Researcher: The target is a polymerase nucleotidyl transferase domain-containing protein from Cyanobacteriota: MMKNINEIRQVLSLQKQSLCENYQITEIGIFGSYARGEETEASDIDILVDYETAPTFIMLVELRDYLSQLFGLKVDIVTKNGLKPRIRDRVLSEAIYI

The starting binder is an antibody Fv: VH: QITLKESGPTLVKPTQTLTLTCTFSGFSLSSPDVAVSWIRQPPGKALEWLASILYNDRKYNNPSLKSRLTVTKDTSKNQVVLTMTNMDPVDTATYYCARMPDVSKDDPDSGIWGQGTLVTVSS VL: DIQMTQSPSSLSTSVGDRVTITCRASQDISDPLAWYQQKPGKAPKLLIYAADTLHSGVASRFSGSGSGTDFTFTISSLQPEDVATYFCQQLYSWSSTFGQGTKLEIK

The predicted pose of the binder on its target:
Amino acid sequence: MMKNINEIRQVLSLQKQSLCENYQITEIGIFGSYARGEETEASDIDILVDYETAPTFIMLVELRDYLSQLFGLKVDIVTKNGLKPRIRDRVLSEAIYI
Amino acid sequence: QITLKESGPTLVKPTQTLTLTCTFSGFSLSSPDVAVSWIRQPPGKALEWLASILYNDRKYNNPSLKSRLTVTKDTSKNQVVLTMTNMDPVDTATYYCARMPDVSKDDPDSGIWGQGTLVTVSS
Amino acid sequence: DIQMTQSPSSLSTSVGDRVTITCRASQDISDPLAWYQQKPGKAPKLLIYAADTLHSGVASRFSGSGSGTDFTFTISSLQPEDVATYFCQQLYSWSSTFGQGTKLEIK
């Protein structure tokens, strides 16, 4: 059910190469409540990704669904270019990269 | 600059196979940020997504129609082809092809649809 | 499938009026939601993506809001050229779905 930040990091580290290859991303990080140690049982896992060539929306949906199934929690995927301006500096400063 | 255009028959008999071609210009399906989709709208009803194809031949079909749909591409001709088997009068609709929105960035070349082609299925 | 329920199905109002159209999702879809304008015989045109972000080149009188299940599309001051059908599309699932559309007319 609930995983802590270290468990999430470990799982992502084991799969990093495969995720980057299959979903055309170059970076994976964790931000939001899990990165700040403020998560609850209801918290979403917020994943930050970057790329050289943008993945399609379908690839991002598949990545989100795969990770949600893997962790048993709702996962949100945000790209660096997709960060809304108001939150960009905060997210980039708190992100824990894999 | 970005255009997509649907072509194919406008009248099909029940049980026949429909083949529609989407011809596009101003972008290449070899670009990893591109997905082309087929969407239809029966008269007076909501739009229904049918299928999508990506640059690397990854394909997604609407599960309710999965066995009836085949989508292929010819990148050198800038074409995507939809084949739909066993047509029935309920499949009468305007069929569109579209380049789907890129939710990761603002791109004026995404979210562009063709004009659509009405396909009538009747004896 | 994620069902999108759009309202109203049609709307007739005056130039200069504020127009509001809503879409409700059958489940929480966060914010991957697009709004389109389609005039008769024309291709659909993307106006808004990610629920609230105006597509490049789209007039500032168009706006969107919402997250989760309830989404709103607004025209702040209706212009004659805004006569069209408007619809939403959820992009949360690879099996994308659409609202049934709202036909907008001027009295």
């Amino acid at each position: 059910m609930m995983k802590n930040i270290n468990e999430i990091r470990q799982v992502l580290s084991l799969q990093k190469q495969s995720l980057c290859e299959n979903y055309q991303i170059t970076e994976i990080g964790i931000f939001g409540s899990y990165a700040r140690g403020e998560e609850t049982e209801a918290s979403d896992i917020d994943i930050l990704v970057d790329y050289e060539t943008a993945p399609t929306f379908i690839m991002l949906v598949e990545l989100r669904d795969y990770l949600s199934q893997l962790f048993g929690l709702k996962v949100d995927i945000v790209t660096k270019n997709g960060l809304k301006p108001r939150i960009r500096d905060r997210v980039l400063s708190e992100a824990i990269y894999i | 600059q970005i255009t997509l255009k649907e072509s194919g028959p406008t009248l099909v008999k029940p049980t026949q196979t429909l083949t529609l071609t989407c011809t596009f210009s101003g972008f290449s399906l070899s670009s990893p940020d591109v997905a082309v989709s087929w969407i239809r709208q029966p008269p007076g009803k909501a739009l229904e997504w049918l299928a999508s194809i990506l640059y690397n031949d990854r394909k997604y079909n609407n599960p309710s129609l999965k066995s009836r749909l085949t989508v292929t591409k010819d990148t050198s001709k800038n074409q995507v082809v939809l084949t739909m088997t066993n047509m029935d009068p309920v499949d009468t609709a305007t069929y569109y092809c579209a380049r789907m929105p890129d939710v990761s960035k603002d791109d004026p070349d995404s979210g562009i649809w063709g004009q659509g082609t009405l396909v009538t299925v009747s004896s | 499938d994620i069902q999108m329920t759009q309202s109203p199905s049609s709307l007739s109002t005056s130039v200069g009026d504020r127009v509001t159209i809503t879409c409700r999702a059958s489940q929480d879809i966060s914010d991957p939601l697009a709004w389109y304008q389609q005039k008769p015989g024309k291709a659909p045109k993307l106006l808004i993506y990610a629920a609230d972000t105006l597509h490049s080149g789209v007039a500032s009188r168009f706006s969107g809001s919402g997250s989760g299940t309830d989404f709103t599309f607004t025209i702040s001051s209706l212009q004659p050229e805004d006569v069209a059908t408007y619809f939403c599309q959820q992009l949360y699932s690879w099996s994308s779905t659409f609202g049934q559309g709202t036909k907008l007319e001027i009295k």

What is the site like?

Modeller: It centres on a target helix carrying hydrophobic Phe57, Ile58, Leu60 and Val61, then charged Glu62, Arg64 and Asp65. Target loops add Pro55, Thr56, Lys74 and Lys84. Numbering is sequential along each chain, and binder residues are marked VH or VL. All structures and outcomes here are computed, not measured.

Researcher: Good or bad for predicted binding: VL tyrosine 92 to phenylalanine?

Modeller: Neither. Both CDR-L3 residues rest against target Arg64 and make a backbone hydrogen bond to it, so the hydroxyl seems dispensable. The starting design remains the parent, the best so far.

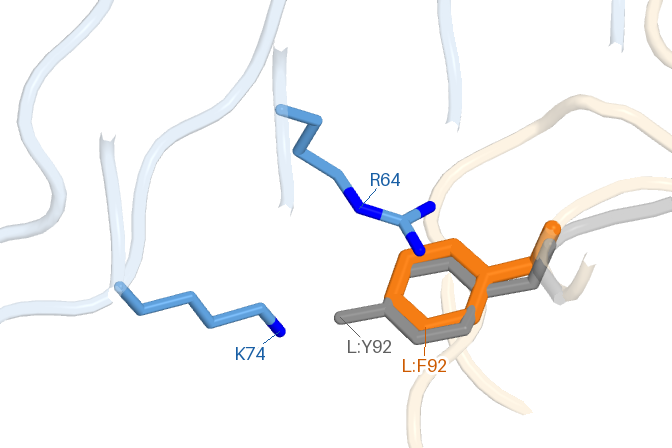
VL tyrosine 92 to phenylalanine, with the old side chain gray, the new one orange, and target Arg64 and Lys74 blue. Dashes in these pictures mark polar contacts in a single prediction; the text goes by what most predictions agree on, which may be fewer bonds.

Researcher: Suppose VL tyrosine 92 goes to glutamine. What happens to binding?

Modeller: It is predicted to weaken. This candidate has no reliable modelled placement, so its contacts are uncertain. Since phenylalanine is tolerated, the aromatic ring against target Arg64 probably matters.

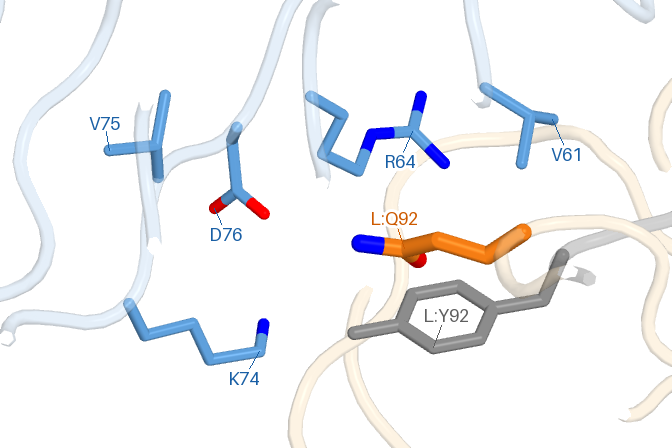
VL tyrosine 92 to glutamine, with target Val61, Arg64, Lys74 and Asp76.

Researcher: Assume VL leucine 91 goes to aspartate. Is binding predicted to drop?

Modeller: Yes, it is. This CDR-L3 leucine lies against target Phe57, while the aspartate candidate cannot be placed with confidence. A charge beside that hydrophobic ring is plausibly costly.

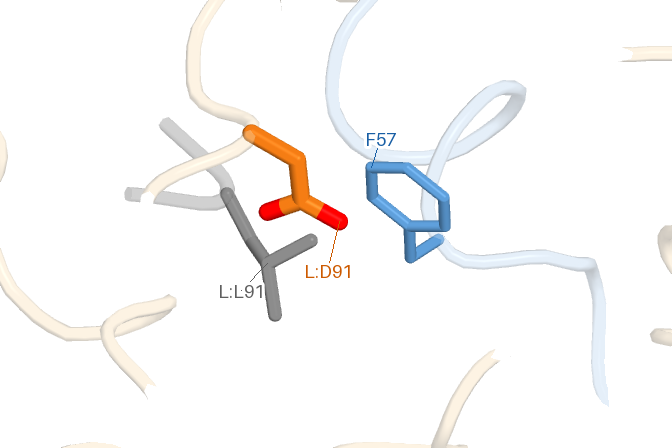
VL leucine 91 to aspartate, overlaid on the parent's pose, with target Phe57.

Researcher: Is the candidate with VH proline 101 to isoleucine and VH aspartate 102 to threonine a worse binder than the parent?

Modeller: No, it is predicted to be far better, and becomes the parent. The old CDR-H3 residues only graze target Ala54, Pro55 and Phe57. Now VH Ile101 packs against target Phe57, their backbones hydrogen bonded, and VH Thr102 meets target Thr56. VH Val103 also gains a backbone hydrogen bond with target Pro55.

Nearby, VH Met100 shifts from target Phe57 to Thr56 and Ile58, while VH Asp33 and Ala35 lose target Ala54 and Thr56, respectively. Proline lacks a backbone NH, so replacing it may let the loop pair with the target backbone, but neither mutation can be credited alone.

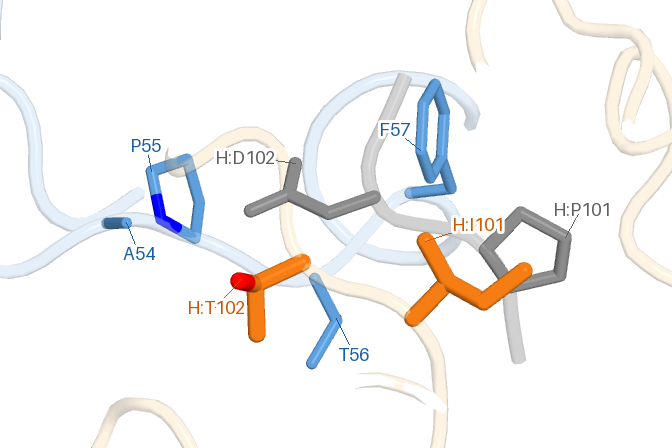
VH proline 101 to isoleucine and aspartate 102 to threonine, with target Ala54, Pro55, Thr56 and Phe57.

Researcher: Is predicted binding better with VH serine 104 to isoleucine?

Modeller: No, worse. This CDR-H3 serine brushes target Tyr51 and Ala54. Isoleucine packs against that alanine, but VL Pro32 loses contact with target Phe57. The added bulk may unsettle the surrounding fit.

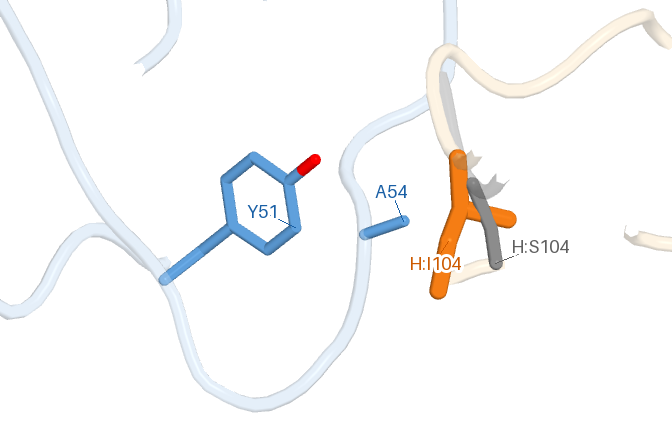
VH serine 104 to isoleucine, with target Tyr51 and Ala54.

Researcher: Good or bad for binding: VH serine 52 to proline with VH asparagine 56 to glycine?

Modeller: Bad, by prediction. In CDR-H2, position 52 has no stable target contact either way, and glycine gives up asparagine's faint touch on target Met59. VH Pro32 also loses target Gln24, and VH Tyr60 loses target Ile58. The loop may change shape, through either mutation or both.

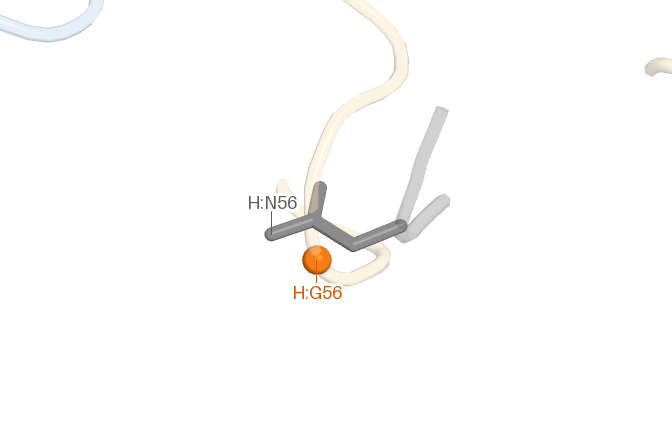
VH asparagine 56 to glycine, with the parent overlaid on the new pose and no target residue near enough to draw.

Researcher: Suppose VH serine 104 goes to glutamine and VL aspartate 52 to threonine. What happens?

Modeller: Binding is expected to weaken. Glutamine settles against target Ala54, which serine only brushes, while in CDR-L2 a salt bridge to target Lys84 becomes a hydrogen bond. Added bulk, lost charge pairing or both could be responsible.

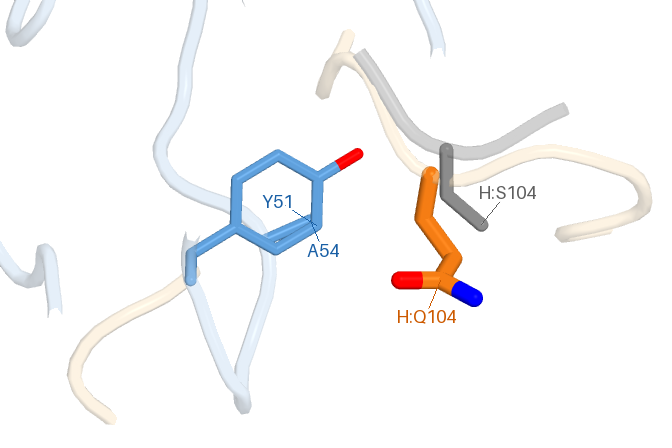
VH serine 104 to glutamine, with target Tyr51 and Ala54.

Researcher: Assume VL tryptophan 94 goes to lysine. Is binding predicted to drop?

Modeller: No, it is predicted to rise, and the mutation is carried forward. In the parent, this CDR-L3 tryptophan contacts target Ile58. Lysine lies along target Val61 and Glu62 and forms salt bridges with Glu62 and Asp65. VH Thr102 also gains target Pro55. Matching the acidic patch apparently outweighs losing some contacts with target Thr56 and Lys84.

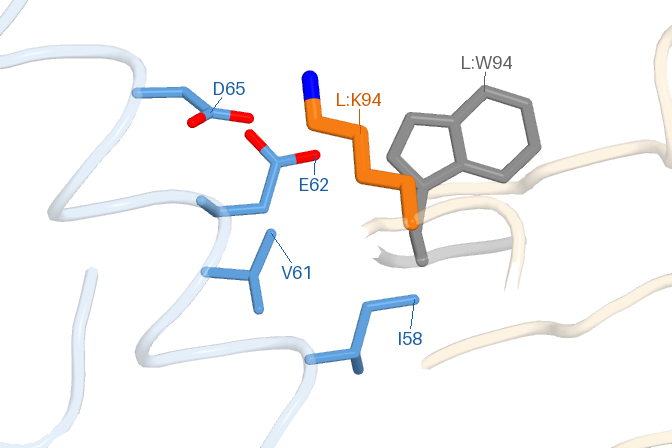
VL tryptophan 94 to lysine, with target Ile58, Val61, Glu62 and Asp65.

Researcher: Is the VH isoleucine 101 to tyrosine candidate a worse binder than this parent?

Modeller: Yes, far worse in the prediction. Tyrosine hardly reaches target Phe57, and the backbone hydrogen bond disappears. VH Thr102 loses target Pro55 and Thr56, and VH Val103 loses target Phe57. Despite gains elsewhere, the larger ring seems to dislodge CDR-H3.

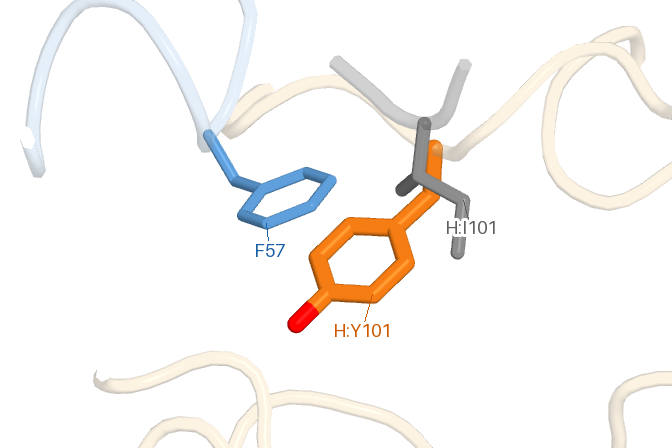
VH isoleucine 101 to tyrosine, with target Phe57.

Researcher: Does the current parent bind better with VL tyrosine 92 to phenylalanine?

Modeller: No, predicted binding is about the same. The packing and backbone hydrogen bond with target Arg64 again survive, and tyrosine stays.

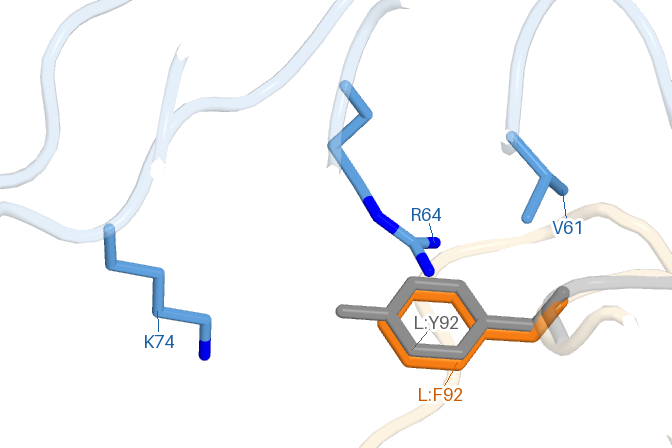
VL tyrosine 92 to phenylalanine, with target Val61, Arg64 and Lys74.

Researcher: Good or bad for predicted binding: VH aspartate 33 to arginine?

Modeller: Neither. Both CDR-H1 residues lean on target Thr53, suggesting that charge matters little here. VH Arg58 adds packing against target Glu62 without evident benefit, and the parent is unchanged.

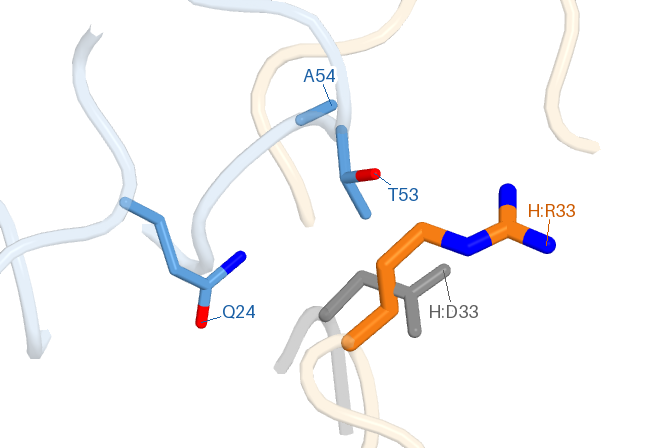
VH aspartate 33 to arginine, with target Gln24, Thr53 and Ala54.

Researcher: Suppose VL proline 32 goes to tryptophan. What happens to binding?

Modeller: It is predicted to improve greatly, making this the new parent. The CDR-L1 proline contacts only target Phe57, whereas tryptophan spans Phe57, Leu60, Val61 and Ile77. Its broad ring probably buries hydrophobic surface that proline cannot reach. VL Asp28 also gains a salt bridge with target Lys74, and VL Lys94 reaches target Ile58.

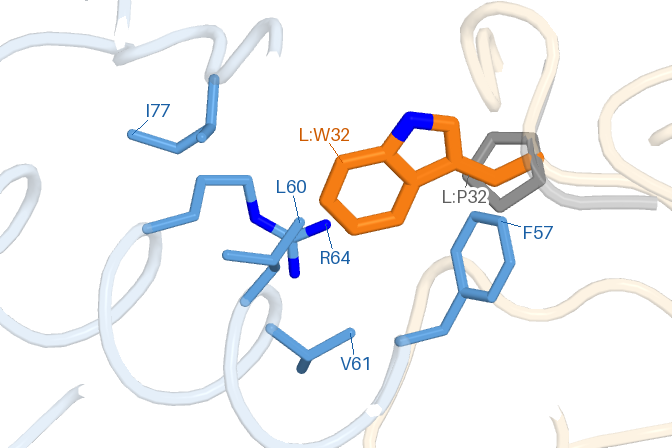
VL proline 32 to tryptophan, with target Phe57, Leu60, Val61, Arg64 and Ile77.

Researcher: Assume VH arginine 58 goes to glutamine. Is binding predicted to drop?

Modeller: No, it is predicted to stay level. The CDR-H2 arginine packs against target Glu62 and forms a salt bridge, while glutamine only skims it. That bridge appears dispensable, though the parent keeps arginine.

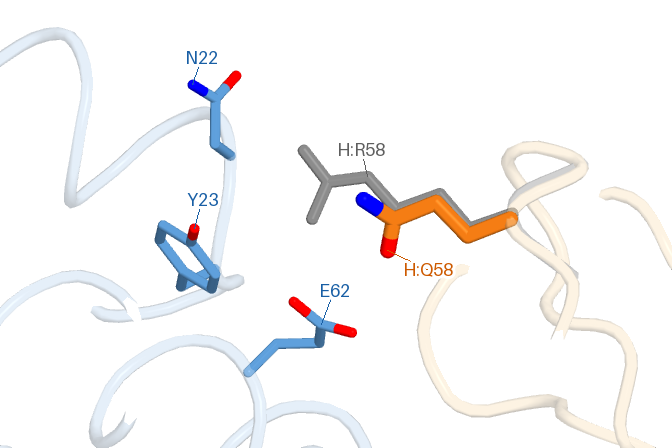
VH arginine 58 to glutamine, with target Asn22, Tyr23 and Glu62.

Researcher: Is the VL aspartate 31 to asparagine candidate a worse binder than the parent?

Modeller: No, it is modelled as equivalent. In CDR-L1, packing and a salt bridge with target Lys84 fade to a slight touch. Perhaps VL Asp52, which pairs with the same lysine, suffices. The parent stays.

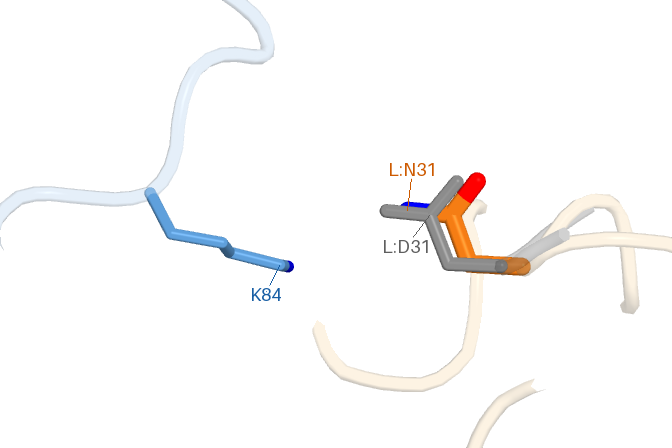
VL aspartate 31 to asparagine, with target Lys84.

Researcher: With VL Trp32 in place, is binding better with VH isoleucine 101 to tyrosine?

Modeller: No, it is predicted to be far worse. Tyrosine does pack against target Phe57 here, but the backbone hydrogen bond is again lost, as is the hold of VH Thr102 on target Pro55 and Thr56. VL Trp32 loses target Ile77, though VH Val103 gains target Leu60. Side-chain packing seemingly cannot replace a well-seated loop.

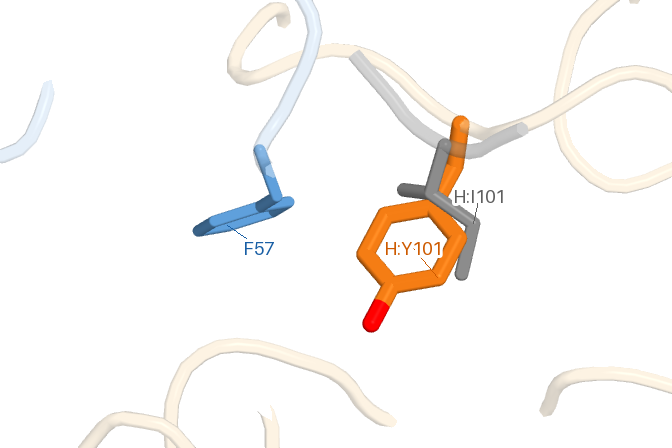
VH isoleucine 101 to tyrosine, with target Phe57.

Researcher: Which candidate ranks best overall?

Modeller: The one combining VH Ile101 and Thr102 with VL Trp32 and Lys94, predicted to bind far better than the start: VH: QITLKESGPTLVKPTQTLTLTCTFSGFSLSSPDVAVSWIRQPPGKALEWLASILYNDRKYNNPSLKSRLTVTKDTSKNQVVLTMTNMDPVDTATYYCARMITVSKDDPDSGIWGQGTLVTVSS VL: DIQMTQSPSSLSTSVGDRVTITCRASQDISDWLAWYQQKPGKAPKLLIYAADTLHSGVASRFSGSGSGTDFTFTISSLQPEDVATYFCQQLYSKSSTFGQGTKLEIK

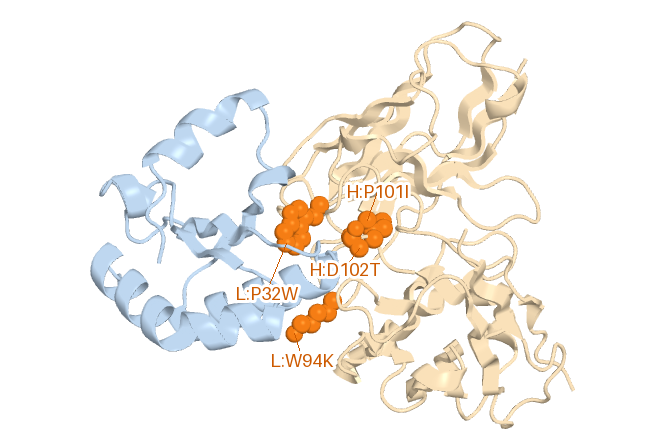
The whole final complex, with the target pale blue, the binder pale orange and side chains that differ from the start as orange spheres.

Researcher: What does this target want from a binder?

Modeller: The predictions favor hydrophobic cover around target Phe57: a broad aromatic at VL 32, leucine at VL 91, and isoleucine with threonine at VH 101 and 102, where CDR-H3 pairs with the target backbone. They also favor lysine at VL 94 near target Glu62 and Asp65, an aromatic at VL 92 against target Arg64, and a small residue at VH 104. Aspartate at VL 52 may help, though its effect is not isolated. Charge seems less important at VH 33, VH 58 and VL 31.

They disfavor tyrosine at VH 101 most strongly, and also aspartate at VL 91, glutamine at VL 92, bulk at VH 104, and proline at VH 52 combined with glycine at VH 56.